# Tuning a minibinder against a WxcM-like protein

The target is a bacterial WxcM-like protein: MKSNLIEIKEYKEAGYKPVIDYGDWRVAVLNYCDELLPENIDKMQKHNKTDEVFVLLSGNCQLFLAEGEEKIEDIYVQDMEPFKMYNVKRSVWHTHTLSEDAMVLIIENKDTSLENSPEKELSEKQQQKIVELTKK

The starting minibinder is: GELTPEERQETFERLLKEVAKAQEELAAMRKAAKAYAEAIAAQGGKEAKEAAKEYMREMKKVFKGIRDPILGMKIYAYRNFSPNPNTKPFP

Structure prediction before any mutation:
């Protein structure tokens, strides 16, 4: 197949990788890695320039979302169902846990950088809240 | 001198493989620490369970100290060798 007609990409390694960029948006893959076990979640991030769409392709994934602008406040969990589109809104604190067999498709704007995508450490109470919420 | 585009891509991919290997080693260390804590707790009683919890609290600090430089290596690889150097390396 000619490469000028179709670009075929996959990502099967651990963690997050941008895979296909198009126009202003990107398709990325998020796979399991040890950092995404509930007991290892110690921070959340947000993206001030883009929403982020998550689609569960296999396994299990829980999205954790939080209120707050500068501080991480109330934390909520959303269990993902396969093939549904979960659009995490711009500037919403979030993180996620993945099962070992999980694969998640991500669509977002390419304008994402360390400067516009801050991370915030979770307190011990907040980390414990994440662990408690994964059990529900 | 300057790297060719092919040399830059090869270096980028090699650095990402080194990051992945370091992440696998950290995951193995976490697994071993958990198994050791479980062995401590299996001795039984409140004191053994508290000792296991304290051990894991301390080990989480150690693992963070290992994890943060690994993330730094990934950021370095993206900033210096990625086609899109400002791309975030996390979701």
């Amino acid at each position: 197949m000619k490469s000028n007609l179709i670009e075929i990409k996959e990502y099967k390694e651990a963690g997050y990788k941008p895979v296909i960029d198009y126009g202003d948006w990107r398709v990325a893959v998020l796979n399991y890695c040890d950092e995404l076990l509930p007991e290892n979640i110690d921070k959340m991030q947000k993206h001030n320039k883009t929403d982020e769409v998550f689609v569960l392709l296999s396994g299990n994934c829980q999205l954790f979302l939080a209120e707050g602008e500068e501080k991480i406040e109330d934390i909520y969990v959303q269990d993902m169902e396969p093939f549904k589109m979960y659009n995490v809104k711009r500037s919403v604190w979030h993180t996620h846990t993945l099962s070992e067999d999980a694969m998640v498709l991500i669509i977002e704007n390419k304008d994402t950088s360390l400067e516009n995508s801050p991370e915030k450490e979770l307190s011990e109470k907040q980390q414990q809240k994440i662990v408690e919420l994964t059990k529900k | 001198g300057e790297l060719t585009p092919e040399e830059r891509q090869e270096t980028f991919e090699r650095l990402l493989k080194e990051v992945a290997k370091a992440q696998e080693e950290l995951a193995a260390m976490r697994k071993a620490a958990k198994a050791y804590a479980e062995a401590i707790a299996a001795q039984g009683g409140k004191e053994a369970k508290e000792a296991a919890k304290e051990y894991m609290r301390e080990m989480k600090k150690v693992f963070k100290g290992i994890r943060d430089p690994i993330l730094g290596m990934k950021i370095y690889a993206y900033r210096n060798f990625s086609p899109n150097p400002n791309t975030k390396p996390f979701p």

Every structure and every effect on binding described here is a computed prediction, not a measurement.

## The first helix

The first step is A20R, at a binder alanine with no lasting target contact. The mutant is predicted to bind better and becomes the parent sequence, on which further mutations are made. R20 lies against target E13 and forms a salt bridge with it, while the binder's own E13 pairs with target K17. Arginine probably helps by reaching a charge that alanine cannot.

Nearby, L16H replaces a leucine that grazes target K17. It is predicted to diminish binding and is dropped. H16 only brushes target Y11 and K17, and binder R20 shifts its packing from target E13 to A14, so the cost may come from disturbed neighbors.

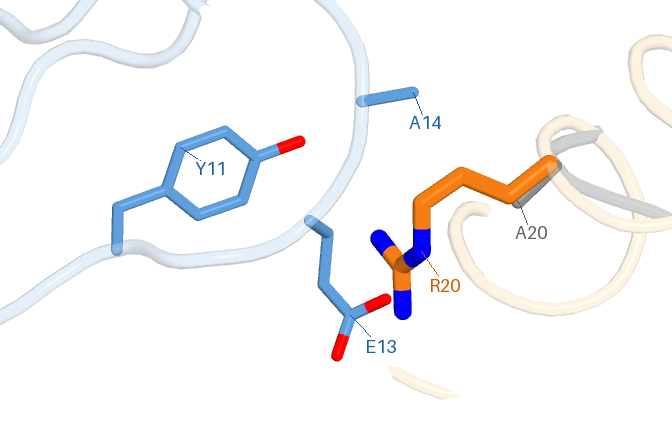
A20R is shown with target Y11, E13 and A14, with the old side chain in gray, the new one in orange and target residues in blue. Dashes in these pictures mark polar contacts in a single prediction; the text counts only contacts that most of the models share.



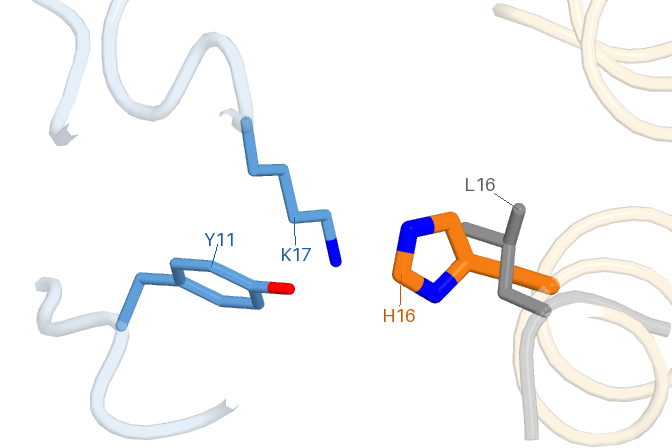
L16H is shown with target Y11 and K17.

## The C-terminal tip and the second helix

P91H changes the binder's terminal proline, which rests against target Y16, L30 and H96 and makes backbone hydrogen bonds to Q45 and H47. The result is expected to be a much weaker binder, so proline stays. Histidine still meets target Y16 and H96, even hydrogen bonding to the latter, but the L30 contact and backbone bonds disappear. The compact proline ring likely seats the chain end better.

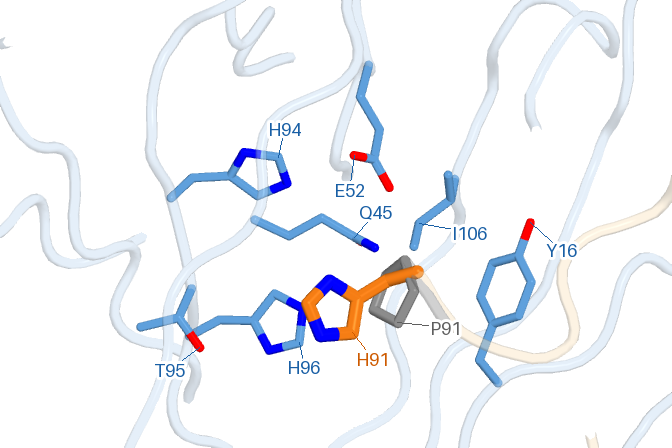
P91H is shown among target residues including Y16, Q45 and H96.

The next step combines R67V and F90T. In the second helix, R67 lies against target E35 and pairs with D42, close to the like-charged K43. In the tail, F90 contacts target Q45, H47, L114, S117 and E119. The pair is far inferior by the score and is discarded. The binder cannot be placed reliably, so its new contacts are unknown and neither mutation can be blamed alone.

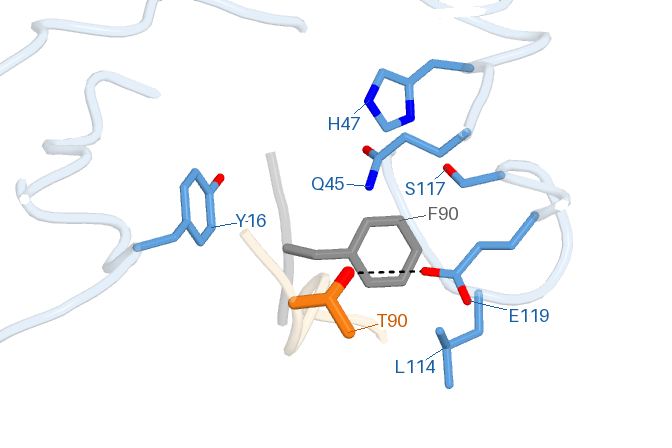
F90T is shown with target Y16, Q45, H47, L114, S117 and E119.

L71D puts an acid in place of a second-helix leucine that skims target E35 and K43. This is predicted to boost binding, and D71 joins the parent sequence. It forms a salt bridge with target K43, which apparently outweighs its closeness to the negative E35. Binder N84 also gains a hydrogen bond to target D21.

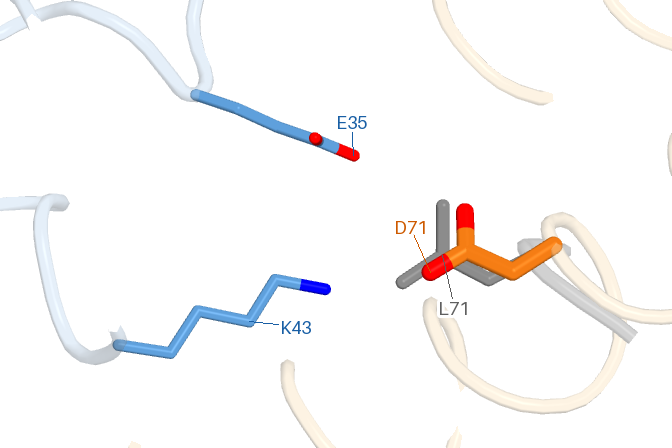
L71D is shown with target E35 and K43.

## Farther along the first helix

A27R enlarges an alanine that sits against target D34. It is predicted to be very harmful and is not kept. Arginine touches D34 without forming a salt bridge, while binder E13 and N84 lose their links to target K17 and D21. The site may be too tight for a long side chain, however suitable its charge.

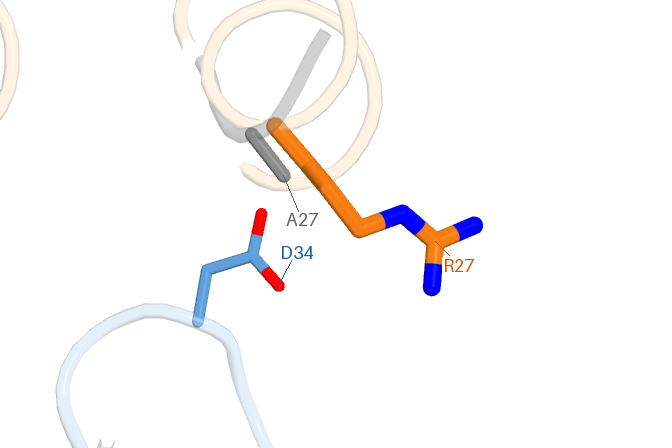
A27R is shown with target D34.

A39K alters an alanine with no regular partner on the target. Predicted binding is about the same, and the parent sequence keeps alanine. Lysine finds no partner either, which probably explains the indifference.

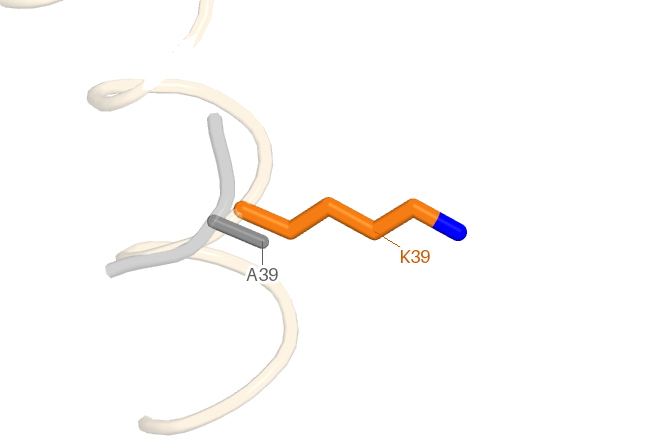
A39K is shown, with no target residue near enough to draw.

## The C-terminal loop

P89D replaces a proline in faint contact with target Y16. The mutant is predicted to bind far worse and is set aside. Aspartate touches Y16 just as faintly, but binder K74 loses its hydrogen bond to that residue's backbone, and binder T87 stops packing against target R26. Proline's stiffness may hold the loop in shape.

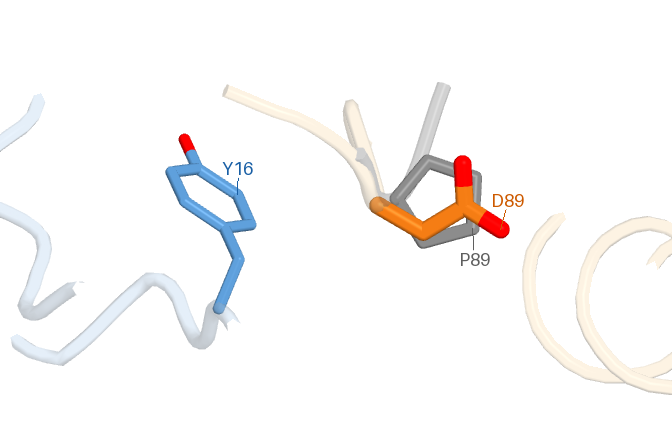
P89D is shown with target Y16.

N86Q and T87S come together. N86 brushes target T112 and S113, while T87 both leans on and hydrogen bonds to target R26. The pair is predicted to diminish binding greatly and is dropped. Both new residues make only glancing contacts, and the hydrogen bond to R26 is gone. That loss is a plausible cause, though this step does not separate the mutations.

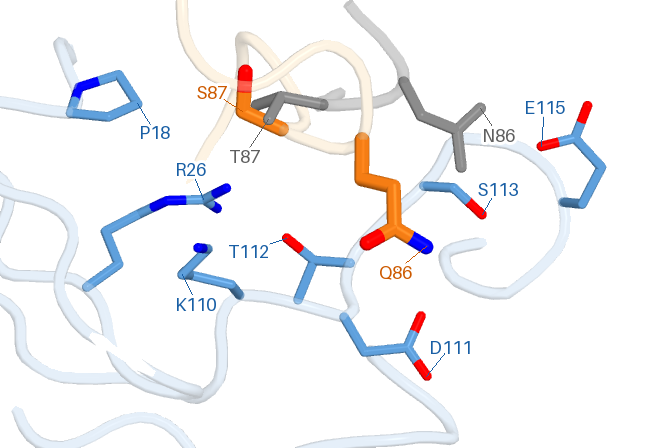
N86Q and T87S are shown with target residues including P18, R26, T112 and S113.

## The second helix and the loop beyond it

I75L swaps a second-helix isoleucine, packed against target L114, for its isomer. The result is expected to be a weaker binder, so I75 remains. Leucine meets the same target residue, and the contacts do not explain the difference.

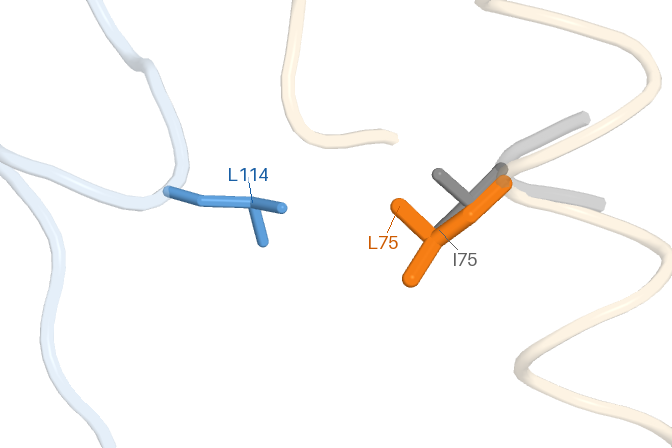
I75L is shown with target L114.

K60S shortens a lysine in that helix that hydrogen bonds to the backbone of target E39. It is inferior by the score, and lysine is retained. Serine makes no lasting contact, presumably because it cannot span the gap.

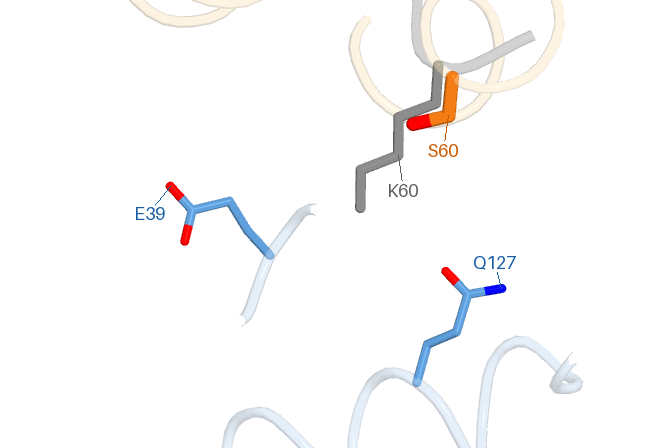
K60S is shown with target E39 and Q127.

S82G removes a loop side chain that has no stable contact with the target. It is predicted to be harmless, but brings no gain and is not adopted. Glycine likewise stays unengaged, and binder T87 loses its packing against target R26 at no apparent cost.

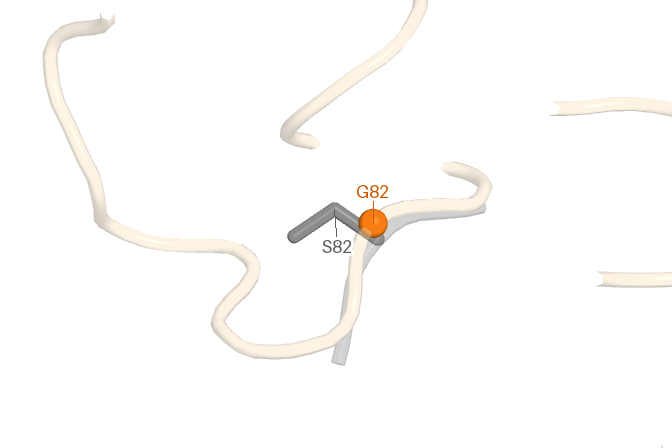
S82G is shown, with no target residue within drawing range.

F90M changes the tail phenylalanine, which in the current parent sequence only skims target Y16 and H47. The mutant is predicted to bind much worse, so F90 stays. Methionine grazes target Y16 and E119, while binder K88 trades contacts with target L114, S117 and E119 for H47, E108 and T112. The aromatic ring may help organize the tail even when it makes little contact itself.

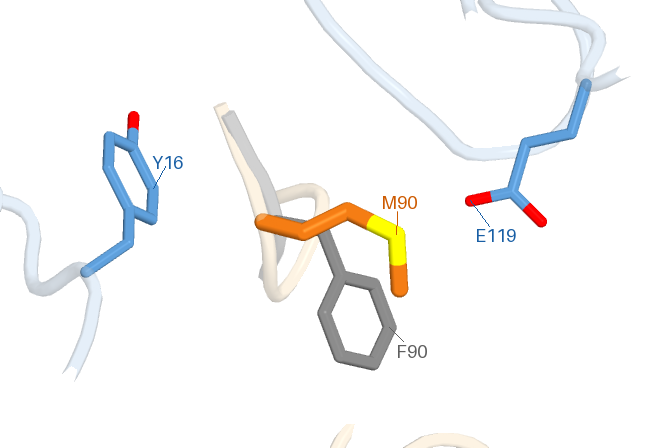
F90M is shown with target Y16 and E119.

R67Y revisits the arginine that lies against target E35 and pairs with D42. It is predicted to be very harmful and is discarded. Tyrosine keeps the E35 contact and hydrogen bonds to target K43, but cannot form a salt bridge. Binder K64 picks up target D42, while binder R57 loses target E124. Positive charge at position 67 seems important to this network, which would also fit the earlier result with valine.

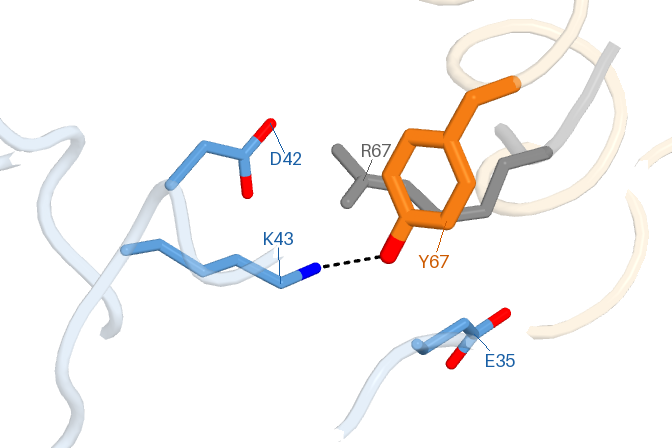
R67Y is shown with target E35, D42 and K43.

F81Y and P83D are made together where the second helix gives way to the loop, and neither old residue holds a contact with the target. The result is expected to be a stronger binder, and both mutations enter the parent sequence. Neither new residue engages the target, so the contacts leave the gain unexplained, and it cannot be assigned to either alone.

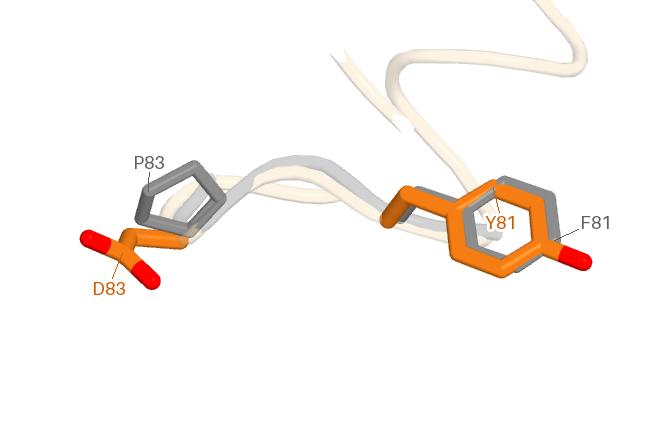
F81Y and P83D are shown, with no target residue close enough to appear.

D71L restores the original leucine in place of the aspartate that pairs with target K43 near E35. It is far inferior by the score, and D71 is kept. Leucine merely brushes K43, and binder I75 and K88 both lose their packing against target L114. Changes in both directions now suggest that this salt bridge matters.

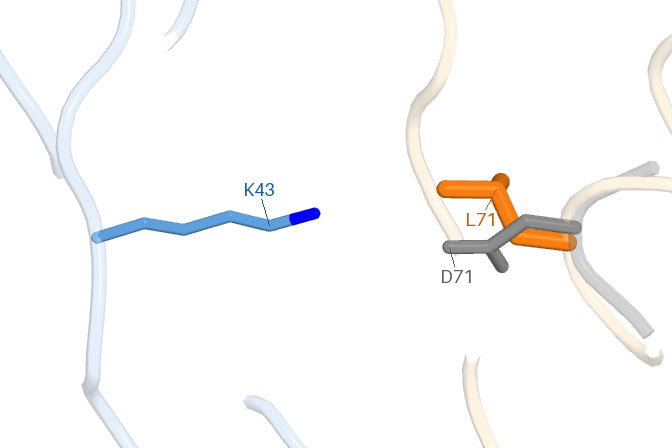
D71L is shown with target K43.

## Back on the first helix

A39K is tried on the updated parent sequence, where the alanine still lacks a target partner. It is again predicted to be harmless, with no benefit, and is left out. Lysine makes no lasting contact, as expected for a position outside the interface.

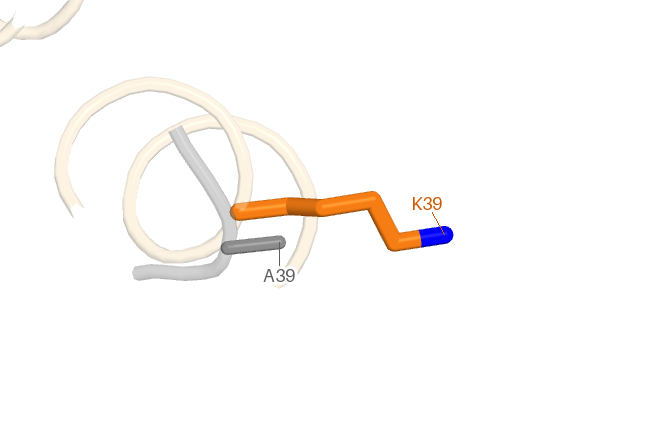
A39K is shown again, with no target residue near enough to draw.

## The whole interface

The best design carries A20R, L71D, F81Y and P83D. It is predicted to bind far better than the starting design, with a confidently modelled interface.

Its sequence is: GELTPEERQETFERLLKEVRKAQEELAAMRKAAKAYAEAIAAQGGKEAKEAAKEYMREMKKVFKGIRDPIDGMKIYAYRNYSDNPNTKPFP

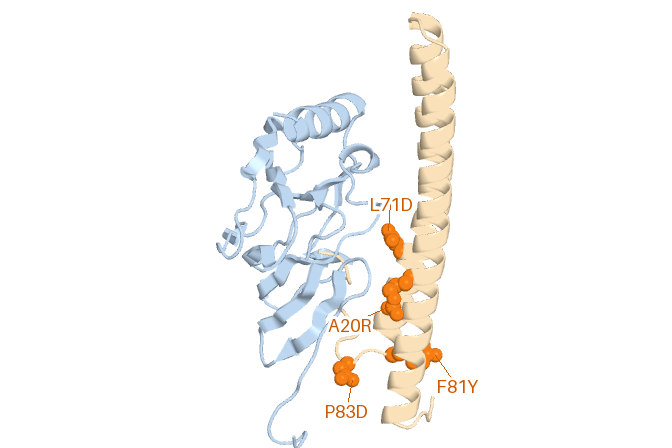
The final complex is shown with the target in pale blue, the binder in pale orange and the side chains that differ from the start as orange spheres.

Along the helices, the predictions favor well-placed charges: binder R20 for target E13, R67 for target D42, D71 for target K43, and the long K60 for the backbone of target E39. They also prefer a small alanine at binder position 27, against target D34, and isoleucine at 75, against target L114. Binder Y81 and D83 are favored as a pair, for reasons the contacts do not reveal.

In the tail, the predictions favor keeping binder N86 and T87 together, with T87 hydrogen bonded to target R26, along with a rigid P89, an aromatic F90, and P91 seated against target Y16 and H96. They argue against histidine at binder position 16, a bulky arginine at 27, removing the charge at 60, 67 or 71, and assuming that a tail residue is free to change because it touches the target only lightly.